Our starting design was a nanobody of 113 residues, set against a BLUF domain-containing protein from Gammaproteobacteria.

The target: MYLTRIIYCSELASEANKDFIINEDIISNILAVSRRNNAINNISGMLLYSGNYFLQCLEGSRLDVNKTYNRILLDPRHNNAILLEYGEIIQRDFSAWNMGYAGGIDIKEIIQAYSVGSDFSPYYMSGKSALNLLKALKNVAS

The starting nanobody: DVQLVESGGGLVQPGGSLRLSCAASESSIEDYAMAWYRQGPGEQRELVAVIYQDGYPSYADSVKGRFTISRDNAKNMVYLLMSNLRPEDTAVYYCNRYRGGPWGQGTQVTVSS

The two are predicted to dock like this:
């Protein structure tokens, strides 16, 4: 068995946010579908949304993680996806969730501990820093 | 390459309803956001509605509350239910992947007394 982890970041697409009004439930719909699909494919992970940026970890079989990531890349609600980590793991870190979620104001201080500047910018994070941020969010994840 | 065929258009009175269908073949639509567009006489083609991979819909302001986009991935179909139609909804309606191409022939909707 080959367990694989990916960590990637991306940003909310401007057209989805500005020109074609998306109601405020966009994140909650993404989570509901992700949780159902991940349960079927034995994927665990964590999603952070802050400052119009996404940071996400996926864990599972090599095949299912790659298929899931390819589907995510086709979603036009985000752009500029950058892979921060891809590799073999021995053990899952997020096994409690088909997709854990952290967002909103209560996580700001946790995010600041991993930010270079005053703003959250996952594009400048190492894979190791991104993983440690996502692990720190376990206590506040839903 | 996906092939898309639109149908269900016709002549309808103001306030009426129509259901447009988009049949996809050659490729599955399940991994793609799908959309309906329309082009009125002498106008540019405009986005009407999008349905994302997870079934989440989005609408242009001009049709919000009157049109409903849906998808059936098992049948490889996309639908547009149009209600309370107005003369300004008169156009050729096209189905495609969101920001995709090439375009099919479309289906004509005419709203007239």
């Amino acid at each position: 068995m080959y367990l694989t982890r990916i960590i990637y970041c991306s940003e909310l697409a401007s057209e989805a946010n500005k020109d074609f009004i998306i109601n405020e439930d966009i994140i909650s719909n993404i989570l509901a579908v992700s949780r159902r699909n991940n349960a079927i494919n034995n994927i665990s992970g964590m999603l952070l949304y802050s400052g119009n940026y996404f940071l996400q970890c996926l864990e599972g079989s090599r095949l299912d993680v790659n298929k899931t990531y390819n589907r995510i890349l086709l979603d036009p609600r985000h752009n500029n996806a950058i892979l921060l980590e891809y590799g073999e793991i021995i053990q899952r870190d997020f096994s409690a969730w088909n997709m854990g979620y952290a967002g909103g104001i209560d996580i700001k201080e946790i995010i600041q501990a991993y930010s270079v500047g005053s703003d959250f910018s996952p594009y400048y994070m190492s894979g190791k820093s991104a993983l440690n941020l996502l692990k720190a969010l376990k206590n506040v994840a839903s | 390459d996906v092939q898309l065929v639109e149908s269900g258009g016709g002549l309808v009175q103001p306030g009426g309803s129509l259901r447009l269908s988009c049949a996809a073949s050659e490729s599955s639509i399940e991994d793609y956001a799908m959309a309906w567009y329309r082009q009125g006489p002498g106008e540019q083609r405009e986005l009407v509605a999008v349905i994302y991979q997870d079934g989440y819909p989005s609408y242009a302001d001009s049709v919000k509350g009157r049109f409903t986009i849906s998808r059936d991935n098992a049948k490889n179909m996309v639908y547009l239910l149009m209600s309370n139609l107005r003369p300004e909804d008169t156009a050729v309606y096209y189905c495609n992947r969101y920001r995709g191409g090439p375009w099919g022939q479309g289906t004509q909707v005419t709203v007239s007394s």

All structures and outcomes here were computed from models of the interface, not measured. Numbering runs sequentially along each chain and follows no antibody scheme.

Much of the contact came from the binder's CDR2 loop. Its Val50 and Ser58, with framework Leu47, gathered around target Phe20, while its Tyr52 lay against target Pro76 and Arg77. In CDR1, Asp31 formed a salt bridge with target Arg71, and in CDR3, Arg99 formed one with target Glu15.

## Variant 1

V50S+Y56D appeared to impair predicted binding. Binder Val50 had touched target Phe20, and binder Tyr56 had rested on target Ile26 and Asn29. The variant could not be placed reliably, but smaller, polar side chains would plausibly cover these largely hydrophobic spots less well.

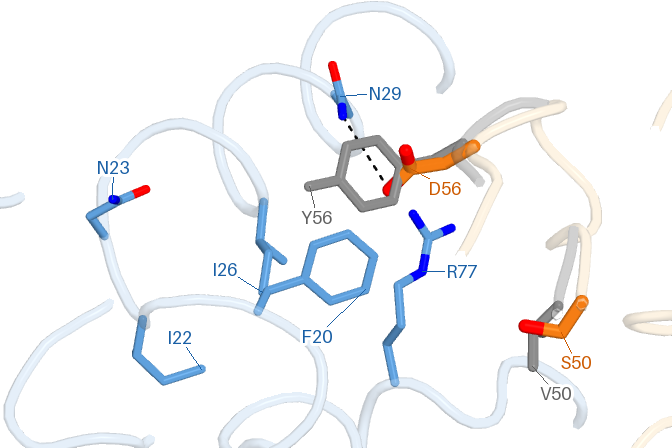
Y56D and V50S near target Phe20, Ile26 and Asn29, with old side chains gray, new ones orange and target residues blue. Throughout, dashed lines are the polar contacts of just the one model drawn; a bond that most other predictions lack is treated as absent in the text.

## Variant 2

The Y32M+Y56H changes badly hurt predicted binding. They replaced the binder tyrosines lying on target Leu74 and on Ile26 and Asn29. No dependable arrangement emerged, so lost ring packing is only a possible explanation.

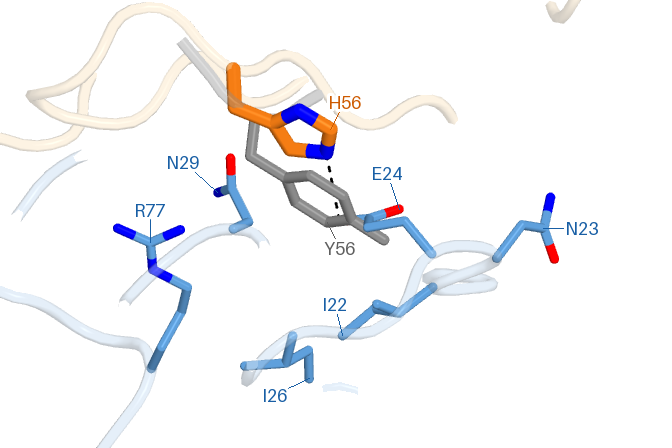
Y56H near target Ile26 and Asn29.

## Variant 3

Y52N+Y56G fell far short of the starting design in the prediction, and its placement was uncertain. Asparagine and glycine probably could not replace the broad rings that had covered target Pro76, Arg77, Ile26 and Asn29.

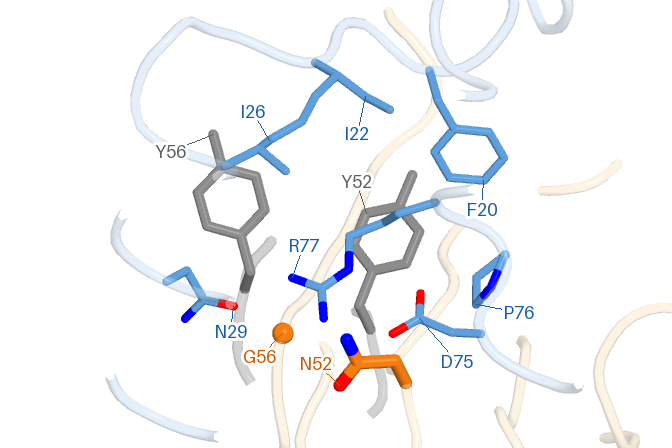
Y52N and Y56G near target Ile26, Asn29, Pro76 and Arg77.

## Variant 4

The Y52K+Y59R variant was predicted to be a much weaker binder than the start, with no trustworthy pose. Binder Tyr59 had only grazed target Phe20. Lysine at binder position 52 would bring positive charge toward target Arg77, a possible source of repulsion.

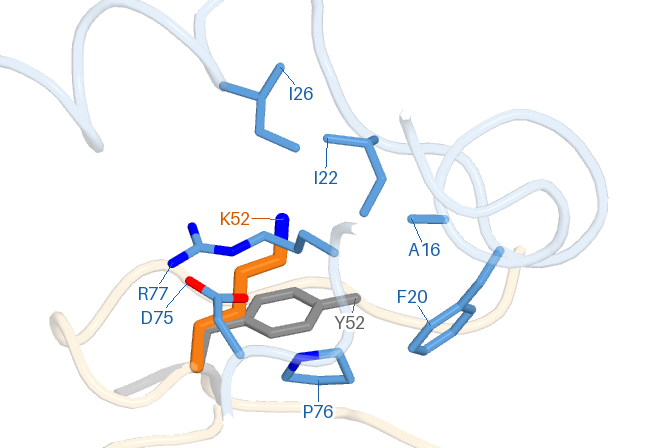
Y52K, laid onto the earlier pose, near target Pro76 and Arg77.

## Variant 5

Y52I+D54P appeared to impair modelled binding severely, leaving the new contacts unclear. Binder Asp54 had touched target Val33 and formed a salt bridge with Arg77. Proline lacks that charge and constrains the backbone, which may have compounded the loss of the binder's Tyr52 ring.

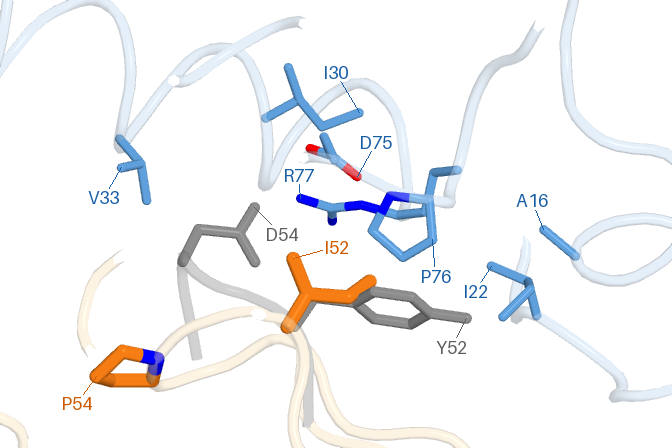
Y52I and D54P, laid onto the earlier pose, near target Val33, Pro76 and Arg77.

## Variant 6

The Y52L+Q53D changes greatly hurt predicted binding, and the model settled on no convincing complex. Binder Gln53 had hydrogen-bonded to the backbone of target Leu74 and touched Asp75, which might repel an incoming aspartate. Leucine at binder position 52 was hydrophobic but lacked tyrosine's flat face.

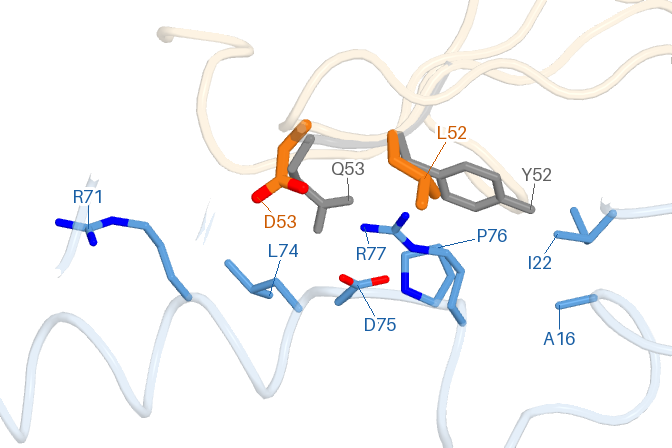
Y52L and Q53D, overlaid on the earlier pose, near target Leu74 through Arg77.

## Variant 7

A33I+D54W underperformed the start by a wide computed margin and could not be positioned with confidence. Isoleucine may have crowded target Pro76, where binder Ala33 had fitted, while tryptophan removed the charge that had paired with target Arg77. The starting design remained the best so far.

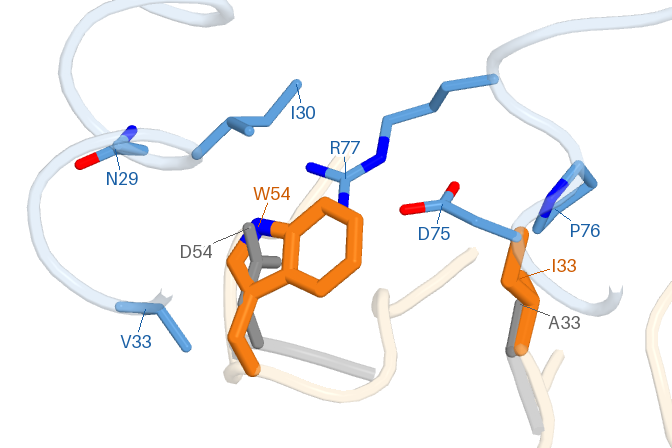
D54W and A33I, overlaid on the earlier pose, near target Val33, Pro76 and Arg77.

## Variant 8

The V50I+Q53Y variant was a stronger predicted binder than the start. Binder Ile50 stayed on target Phe20, while binder Tyr53 traded glutamine's contacts with target Leu74 and Asp75 for packing against Arg71. Binder Leu47 also reached target Asp19. The larger side chains may have filled the interface better, though neither was tested alone. Both were carried forward.

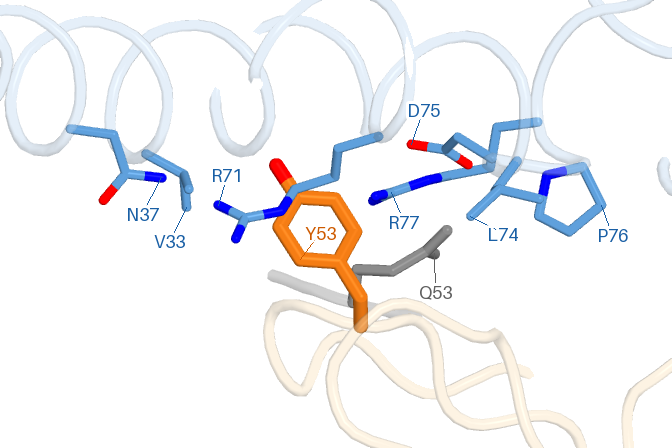
Q53Y near target Arg71, Leu74 and Asp75.

## Variant 9

D31G+S58R appeared to impair predicted binding sharply relative to that new best design. Binder Arg58 touched target Phe20 and Ile21 and hydrogen-bonded to the latter's backbone. However, the salt bridge from binder Asp31 to target Arg71 disappeared, as did a hydrogen bond that binder Asp54 had by then made to target Asn29.

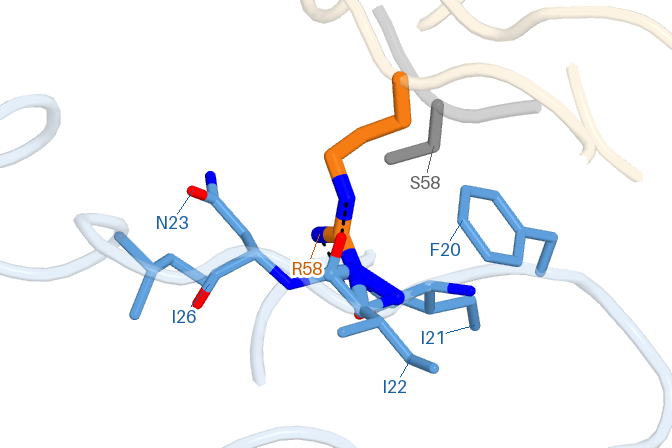
S58R near target Phe20, Ile21 and Ile22.

## Variant 10

The D31G change alone hurt predicted binding. Binder Gly31 scarcely reached target Arg71 and Leu74, and binder Asp54 again lost its bond to target Asn29. The missing salt bridge probably contributed. Since the previous pair had fared worse still, S58R had offered no rescue there.

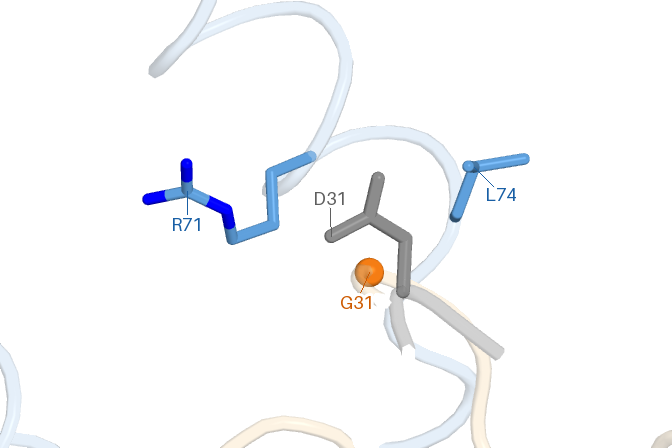
D31G near target Arg71 and Leu74.

## Variant 11

S58R+Y98M outperformed the best design so far in the prediction. Binder Arg58 lay against target Phe20 and Ile22 and bonded to the Ile21 backbone, while binder Met98 kept tyrosine's contact with target Pro76. Next door, binder Arg99 gained packing on target Leu74 and hydrogen bonds to the Asp75 and His78 backbone.

These gains may have outweighed the lost contacts of binder Leu47 with target Asp19 and binder Asp54 with target Asn29. Both changes were kept, and the credit belonged to the pair.

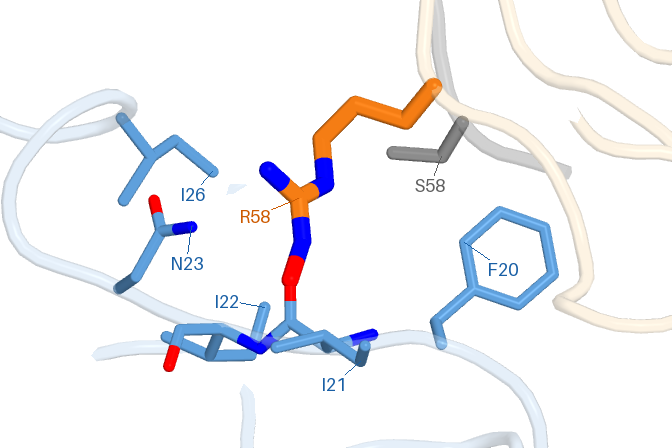
S58R beside target Phe20, Ile21, Ile22 and Ile26.

## Variant 12

The Y53D+R99Y variant was a far weaker predicted binder than the best design so far, with no reliable placement. Binder Tyr53 had touched target Arg71 and bonded to Asn37. Binder Arg99 had bonded to target Asn79 and the backbone of Leu73, Asp75 and His78, a network that tyrosine's hydroxyl was unlikely to reproduce.

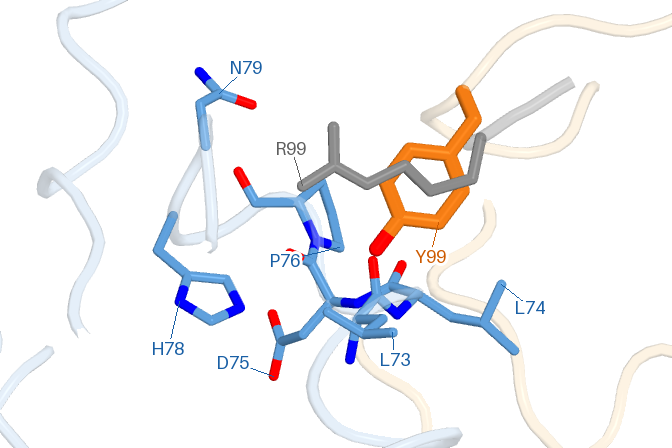
R99Y, laid onto the earlier pose, near target Leu73, Asp75, His78 and Asn79.

## Variant 13

D54E appeared to improve predicted binding greatly. Binder Glu54 preserved the contact with target Val33 and the salt bridge to Arg77, and added a hydrogen bond to Asn29. Binder Arg58 also gained a bond to the backbone of target Phe20. Glutamate's extra methylene probably let the same charge reach both polar partners. This change was carried forward.

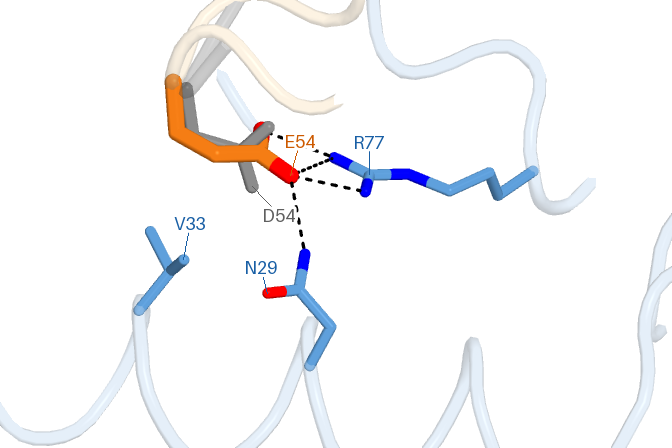
D54E near target Asn29, Val33 and Arg77.

## Variant 14

The Y52F+R99P changes severely hurt predicted binding. Binder Phe52 still covered target Pro76 and Arg77, but binder Pro99, unable to donate hydrogen bonds, replaced arginine's network with a faint touch on target Leu74. Binder Glu54 also lost its bond to target Asn29, and binder Arg58 lost its bond to target Ile21 and its packing on Ile26.

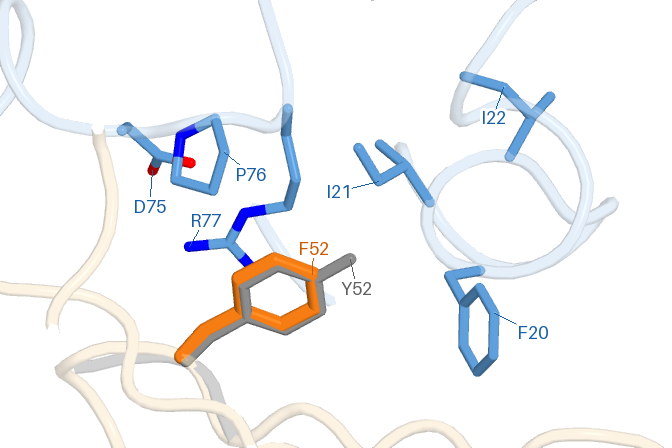
Y52F near target Ile21, Pro76 and Arg77.

## Variant 15

Y53M+E54D trailed the best design so far by a large computed margin. Binder Met53 touched target Leu74 and Asp75, giving up tyrosine's contacts with Val33, Asn37 and Arg71. Binder Asp54 kept its salt bridge but lost the bond to target Asn29. Undoing the earlier gain likely explained at least part of the drop.

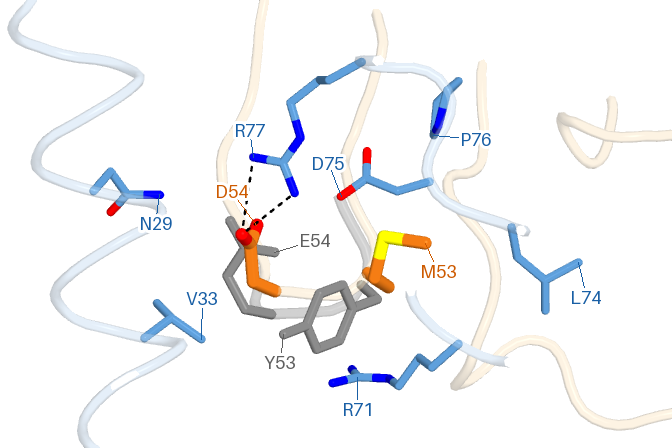
Y53M and E54D near target Asn29, Val33, Arg71 and Arg77.

## Variant 16

The Y52F variant was a weaker predicted binder than the best design so far. The ring stayed on target Pro76 and Arg77 and also reached Ile21. Target Asn29 bonded to binder Tyr56 instead of Glu54, binder Arg58 left target Ile26, and the backbone of binder Asp61 lost its bond to target Asp19.

The ring's own contacts did not explain the decline, so the hydroxyl may have mattered indirectly. The steeper fall with Y52F+R99P suggested that losing binder Arg99 carried its own cost.

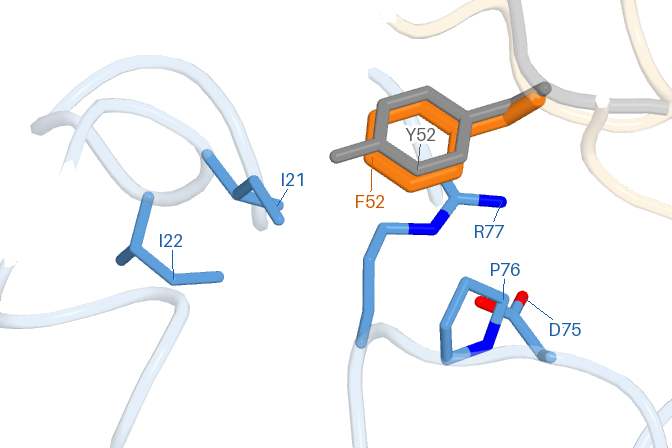
Y52F beside target Ile21, Ile22, Pro76 and Arg77.

## What the predictions favored

The best design overall was variant 13, carrying V50I+Q53Y+D54E+S58R+Y98M. It had a confidently modelled interface and was predicted to bind far better than the start.

Its sequence: DVQLVESGGGLVQPGGSLRLSCAASESSIEDYAMAWYRQGPGEQRELVAIIYYEGYPRYADSVKGRFTISRDNAKNMVYLLMSNLRPEDTAVYYCNRMRGGPWGQGTQVTVSS

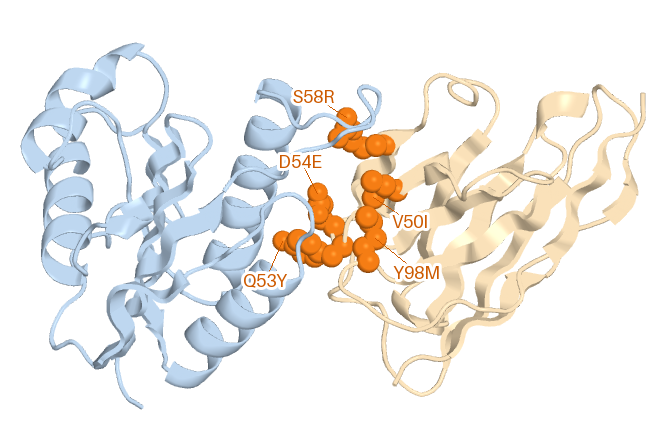
The final complex, with the target pale blue, the binder pale orange and side chains that differ from the start as orange spheres.

The predictions favored an interface centered on the binder's CDR2: tyrosine at 52 over target Pro76 and Arg77, tyrosine at 53 against target Val33, Asn37 and Arg71, and, most clearly, glutamate at 54 spanning target Asn29 and Arg77. Outside that loop, they favored binder Asp31 near target Arg71 and binder Arg99 bonding to the target backbone around Asp75. Binder Ile50 and Arg58 around target Phe20, and binder Met98 on target Pro76, also fitted, although these, like binder Tyr53, arrived only in paired changes.

The predictions argued against shortening the binder's acid at 54, putting glycine at 31, or removing even the hydroxyl at 52. With the caution that paired changes require, they also disfavored an acid at 53, extra bulk at 33, and giving up the binder's Tyr56 or Arg99.